A minibinder against a plant COX assembly mitochondrial protein

The target is COX assembly mitochondrial protein from Mesangiospermae, possibly a single domain of it: MEEVGRDRTGCENLQRALSECHQRFGPGATRDAACRHLNRALAECLVSFVCPEESEAVRTLCGSGGTRLKRSQCQQAQLSLSVCISSHQPD

The starting design is a helical binder of 88 residues: MSEKKLTKEQREKIVEILYKKVAEQFKKNGKDTDGLRELVRRLIQKAENPAKAALGFLLTQVLMGNLSFDEAKRVANSFYEEYEKIVR

A model of the two together, with the target as the first chain:
Amino acid sequence: MEEVGRDRTGCENLQRALSECHQRFGPGATRDAACRHLNRALAECLVSFVCPEESEAVRTLCGSGGTRLKRSQCQQAQLSLSVCISSHQPD
Amino acid sequence: MSEKKLTKEQREKIVEILYKKVAEQFKKNGKDTDGLRELVRRLIQKAENPAKAALGFLLTQVLMGNLSFDEAKRVANSFYEEYEKIVR
């Protein structure tokens, strides 16, 4: 019944780790830099659950400054992921 | 009633505001803004709901490591304040 709950434990752990990281640093550039890897990991966890194919495309196509074709594919992947996320928003 | 149909002028204003706010944060983070304006334009021009599209785009940037969640939230809030003025 809860296709969401099976993997949510990992994302919840990342949410807790990010909160702990934020408590160690006040708002600002230092906190953003120190907690950046947790921000990315949490975003990947949440987005991959909702939009797995689109997030995979971004990871594979946007990983390097490759050819012009790769940059164009990365932009298209970003648009596709953005649209997918927006379609899962309430309201 | 509904803002279902935005004019081309409204969409261009939305593009400029979202781009400016995202680019400003990218520069603070040392991130390259090359091609960013055109990407935002492609996002907004065909979006059925530009506000939702903007949030989805900001979350995409968090996944890419260009923004933190805190930064994306602040950009989104600032964008929404201006967005309301454009669509009213």

Both the complexes and the effects on binding described here come from computation, not measurement.

The binder's third helix lies across the target's helices, with positions 59 to 64 facing target A43, V47, V58, C62 and the stretch from Q78 to I85. Its second helix rests on target L79, and its fourth sets F69 against target N39, L42 and A43. Binder K52 reaches the target's C-terminal tail. Each step changes the incumbent, the best binder so far.

Step 1. G56M+L63F+G65A+F69L replaces two glycines that only graze the target, along with L63, which packs on target E44, V47 and V58, and F69, which sits on target N39, L42 and A43. Together, the changes sharply decrease predicted affinity. No reliable pose emerges. Crowding or loss of the F69 packing could be responsible, but the causes cannot be separated.

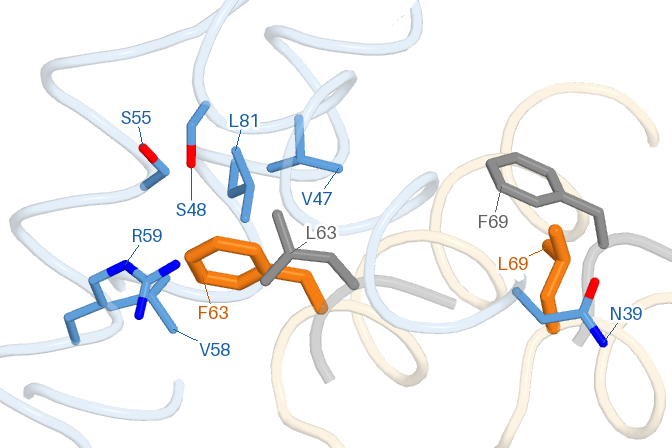
L63F and F69L with target N39, V47, V58 and L81; in the close-ups, old side chains are gray, new ones orange and target residues blue. The close-ups each come from a single predicted structure, whose polar contacts are dashed; the discussion ignores those that don't recur across predictions.

Step 2. S68T adds a methyl group to a loop serine that brushes target D32 and N39. In comparison to the incumbent, the variant shows essentially no change in predicted affinity. Threonine packs on target N39, while the backbone hydrogen bond from binder L63 to target R40 is lost, perhaps an even trade.

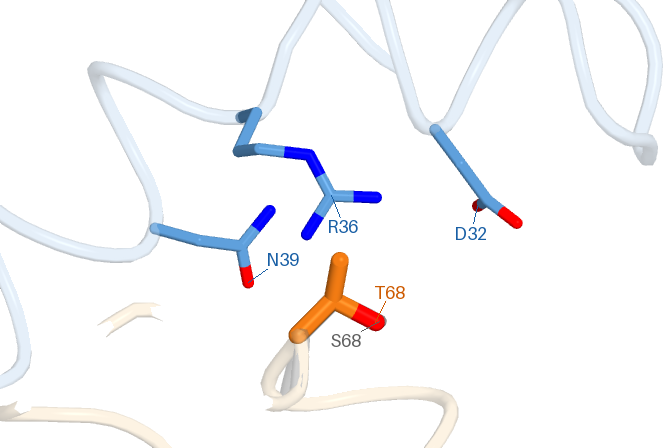
S68T with target D32, R36 and N39.

Step 3. M64L alters a methionine packed on target V58, C62 and Q78. It yields a binder computed to be about equivalent to the incumbent. Leucine keeps the same partners, suggesting that either aliphatic side chain suits this site. A new salt bridge from binder D34 to target R71 brings no evident benefit.

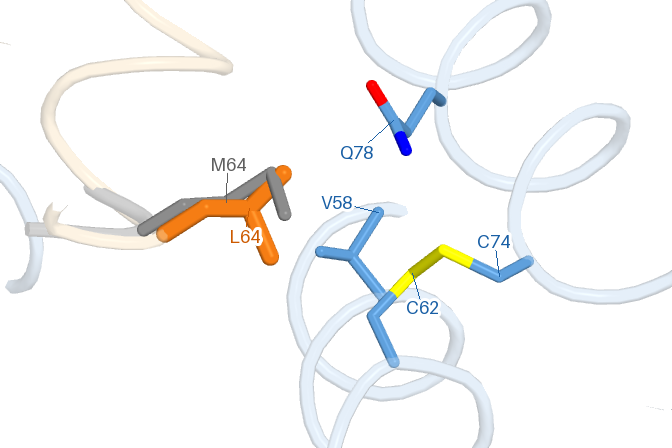
M64L with target V58, C62 and Q78.

Step 4. K52Q+L63Y+M64Y+D70N affects K52, which holds target S86, Q89 and D91; L63 and M64, which share target V58; and D70, which pairs with target R31. The predicted verdict is a severely impaired binder. Y63 finds hydrogen bonds to target S55 and R59, but Y64 retains only target C62, Q52 hardly reaches the tail, and N70 loses the salt bridge. Losses at both ends and in the middle probably outweigh the new bonds.

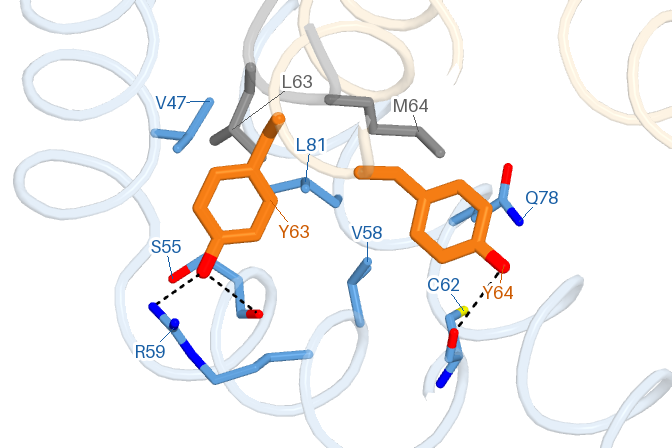
L63Y and M64Y with target S55, V58, R59 and C62.

Step 5. L55Q makes polar a leucine that leans on target Q89. The change does not appreciably alter predicted affinity. Glutamine leans on the same residue, although binder K52 loses part of its hold on target S86 and Q89. This contact seems not to need a hydrophobic side chain.

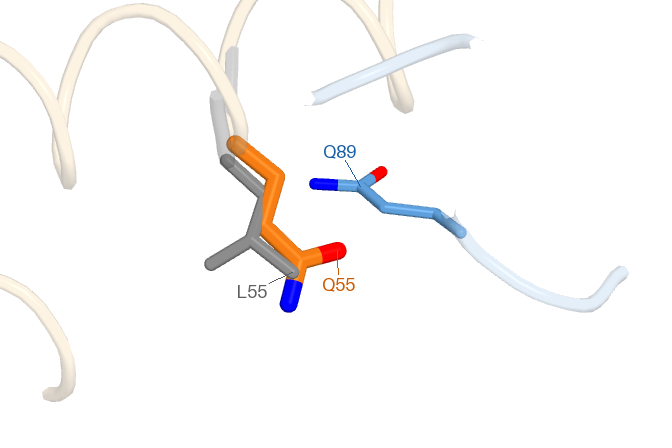
L55Q with target Q89.

Step 6. L55A shortens the same leucine beside target Q89. Against the incumbent, modelled affinity is about level. Alanine scarcely reaches that residue, while binder L63 gains packing on target A43 and binder G65 a backbone hydrogen bond to target R36. The side chain at 55 probably contributes little.

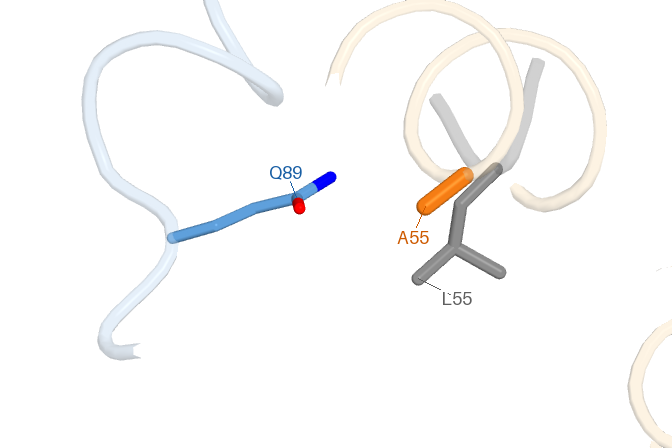
L55A with target Q89.

Step 7. T60L replaces a threonine that packs on target Q78 and L81 and hydrogen-bonds to target S82. It yields a binder predicted to be tighter, which becomes the incumbent. Leucine keeps the packing and gives up the hydrogen bond. Binder K52 and F57 gain backbone hydrogen bonds to target S86 and S82, respectively, as some packing elsewhere lapses. More nonpolar surface against target L81 may explain the gain.

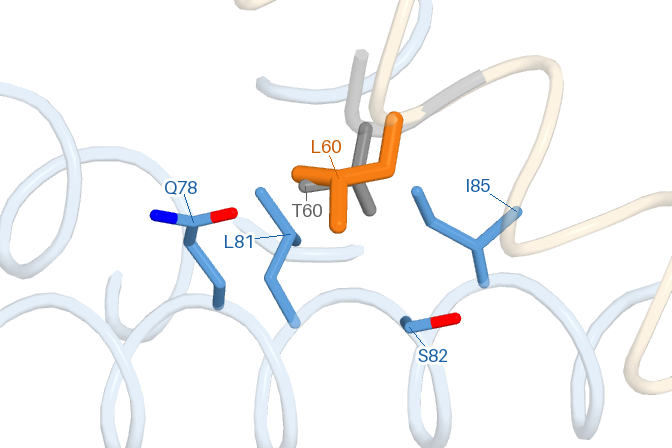
T60L with target Q78, L81 and S82.

Step 8. F26A+N29H+L59Y+M64Q involves F26, which has no steady target contact; N29, at the fringe of target R36; L59, on target V47; and M64, on target C62 and Q78. The computed verdict is an impaired binder. H29, Y59 and Q64 hydrogen-bond to target R36, A43 and Q78, respectively, but position 64 leaves target C62 and binder L60 leaves target L81. The new polar contacts may not repay the lost packing, and removing F26 could also disturb the binder's fold.

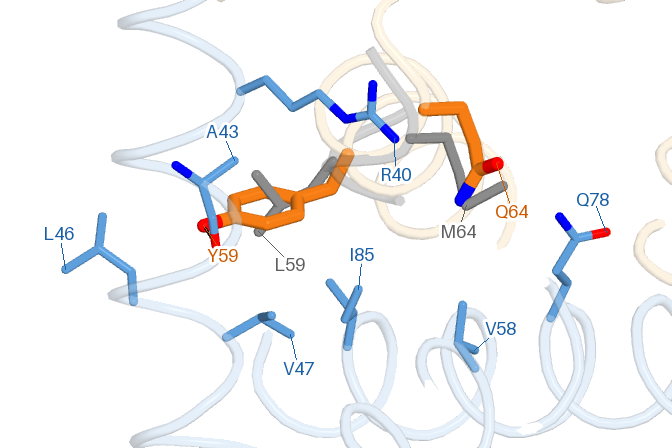
L59Y and M64Q with target A43, V47, Q78 and I85.

Step 9. L60N puts an amide in place of the leucine on target Q78 and L81. The change greatly decreases predicted affinity. Asparagine keeps only target L81, and the backbone hydrogen bonds gained in step 7 disappear. Unlike leucine or threonine, it has no methyl group to offer, and its amide is probably costly to bury here.

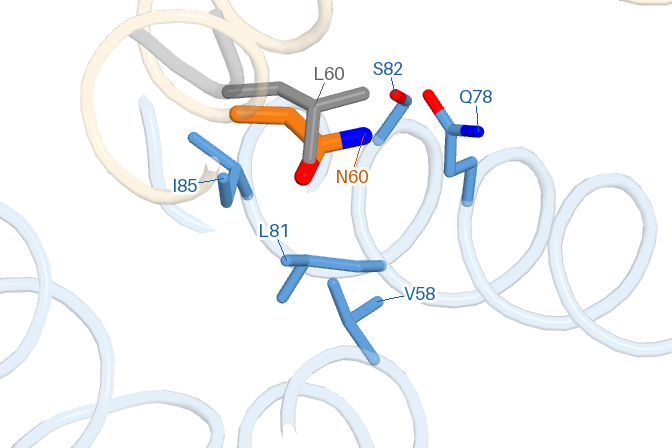
L60N with target Q78, L81 and S82.

Step 10. L63A trims a leucine that now packs on target A43, E44, V47 and L81, its backbone bonded to target R40. In comparison to the incumbent, the variant shows a gain in predicted affinity and is carried forward. Alanine keeps target R40, A43 and E44, and binder L39 regains target Q75. Lost packing does not itself explain a gain, but a smaller side chain may let the helix seat more comfortably.

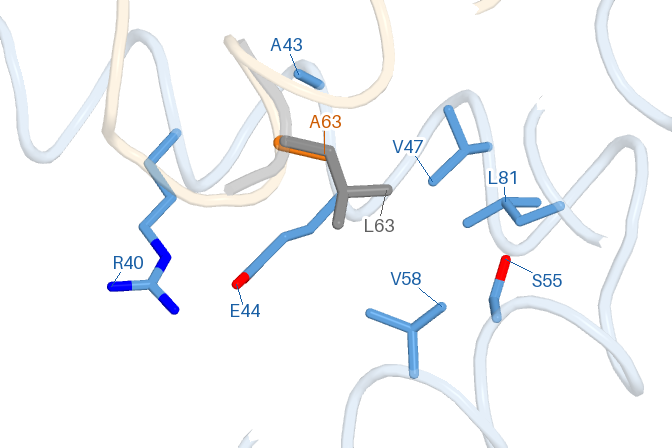
L63A with target R40, A43, E44 and V47.

Step 11. L55V+L59G+L60E+A63V changes L55, now barely at target Q89; L59, on target V47; L60, on target Q78 and L81; and A63, on target A43 and E44. It yields a binder predicted to be much looser. Valines 55 and 63 pack on target Q89 and V47, respectively, but G59 loses its packing and E60 brings a charge against target L81. Either could be costly, and glycine also tends to weaken a helix.

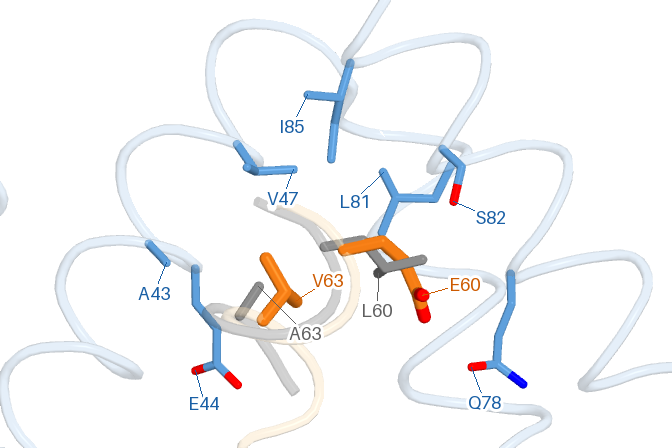
A63V and L60E with target A43, V47, Q78 and L81.

Step 12. S68T returns, with the serine now packed on and hydrogen-bonded to target D32. The predicted verdict is a roughly equivalent binder. Threonine loses the hydrogen bond but adds packing on target N39, so the loop appears to accept either residue.

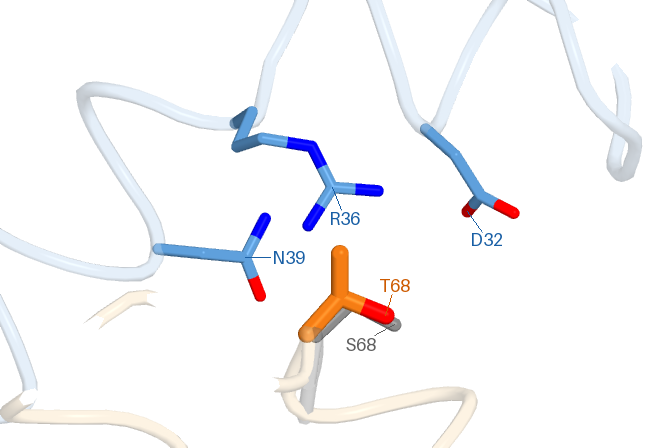
S68T with target D32, R36 and N39.

Step 13. D34E lengthens an acidic loop residue that has no lasting target contact. The change leaves predicted affinity much as it was. Glutamate finds no steady partner either, which likely accounts for the result.

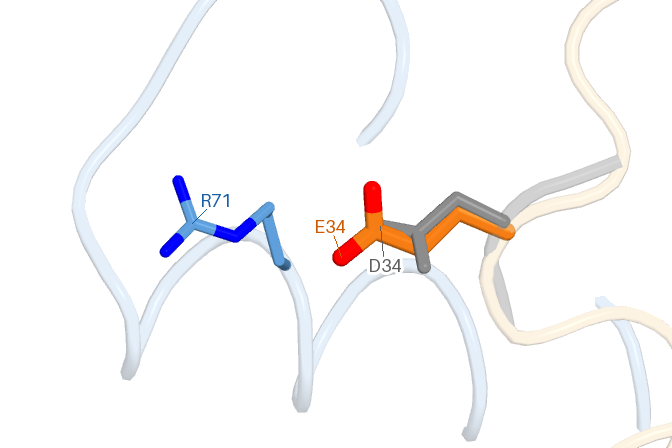
D34E with target R71.

Step 14. E38Y+L43V+L60H+G65E replaces L60, on target Q78 and L81, and three residues in only glancing contact: E38 near target Q75, L43 near target L79 and S82, and G65 near target R36 and R40. Relative to the incumbent, the variant shows a large loss of predicted affinity. Its placement is too uncertain to assign contacts. A polar ring at 60 or the loss of the loop glycine may be at fault, but neither is tested alone.

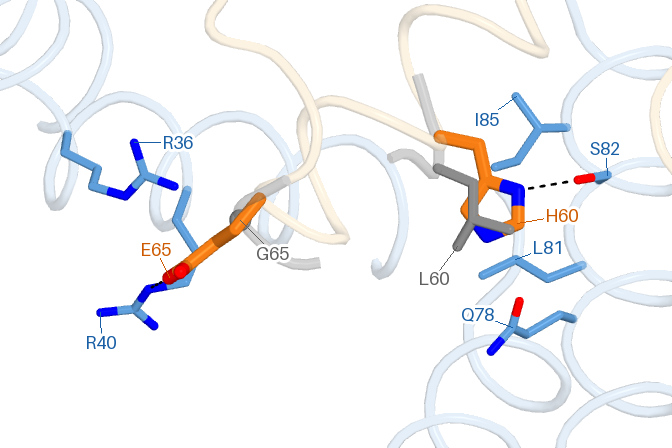
L60H and G65E with target R36, R40, Q78 and L81.

Step 15. F57L+L60T+M64L+E71Q changes F57, which grazes target S82; L60, on target Q78 and L81; M64, on target C62 and Q78; and E71, which pairs with target R36 but lies close to the like-charged target D32. It yields a binder predicted to be tighter, the new incumbent. L57 remains marginal, T60 restores the hydrogen bond to target S82, L64 adds target V58, and Q71 hydrogen-bonds to target D32. Relief of repulsion is a plausible contributor, but no single change can be credited. The preference at 60 may depend on its surroundings.

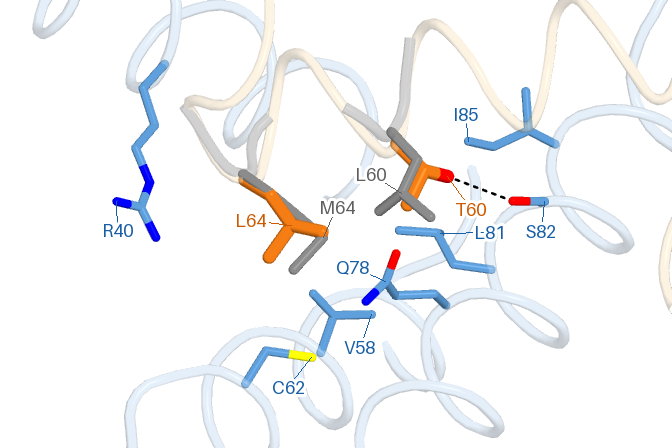
L60T and M64L with target V58, C62, Q78 and S82.

Step 16. L64W enlarges the leucine lodged among target V58, C62 and Q78. The computed verdict is a strongly impaired binder. Tryptophan keeps target V58 and C62 but exchanges Q78 for G63, and binder L43 loses target S82. The rigid ring is probably too large for a site that accepts leucine and methionine.

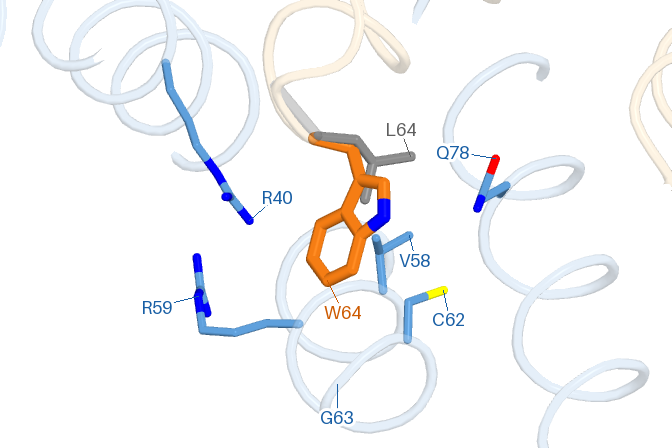
L64W with target V58, C62, G63 and Q78.

Step 17. L55I swaps the leucine on target Q89 for its isomer. The change makes little difference to predicted affinity. Isoleucine keeps the contact, while binder K52 loses packing on target S86. The position again appears permissive.

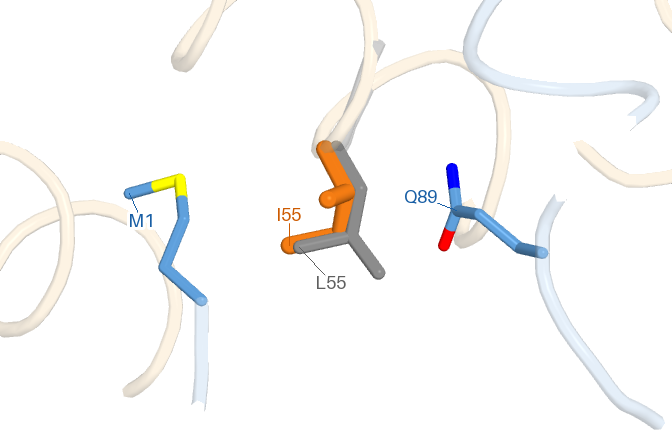
L55I with target Q89.

Step 18. D34R reverses the charge of an aspartate that just brushes target R71. In comparison to the incumbent, the variant shows no clear change in expected affinity. The arginine lies close to that like charge, but a mobile, solvated loop may blunt the repulsion.

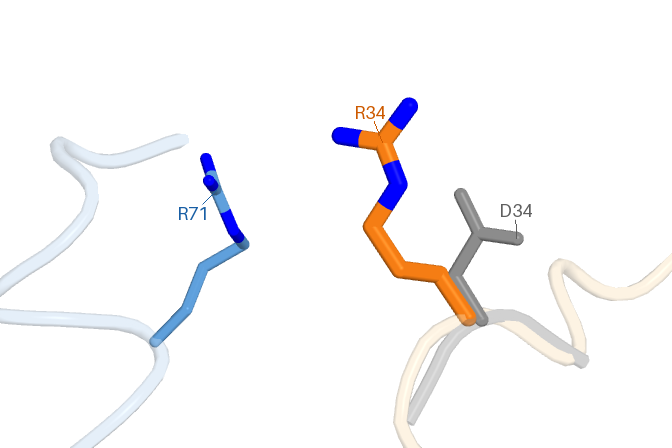
D34R with target R71.

The best design is that of step 15, which differs from the start by F57L+L63A+M64L+E71Q and is predicted to bind far better, with a confidently modelled interface: MSEKKLTKEQREKIVEILYKKVAEQFKKNGKDTDGLRELVRRLIQKAENPAKAALGLLLTQVALGNLSFDQAKRVANSFYEEYEKIVR

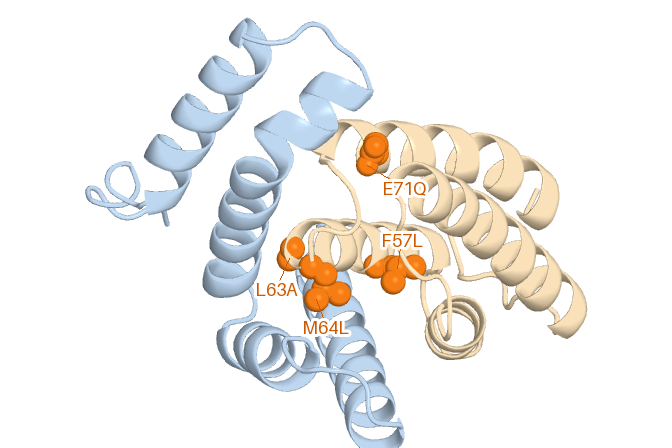
The final complex, with the target pale blue, the binder pale orange and side chains that differ from the start as orange spheres.

The predictions favor a closely fitted third helix with side chains of modest size. Binder position 60 suits leucine or hydrogen-bonding threonine against target Q78, L81 and S82. Position 63 does better with alanine than leucine beside target A43 and E44, and position 64 takes leucine or methionine against target V58 and C62.

Around this core, the best model keeps binder L39, R42 and L43 on target L79, binder L59 on target V47 and I85, and binder F69 on target L42 and A43. Binder K52 and D70 form salt bridges with target D91 and R31, and neutral binder Q71 meets target D32, though none of these supporting positions is tested alone. Binder positions 34, 55 and 68 tolerate the single changes tried. The predictions argue most directly against asparagine at 60 and tryptophan at 64, and, from combined changes only, against aromatic rings at 63, other large polar residues at 60 and replacing G65.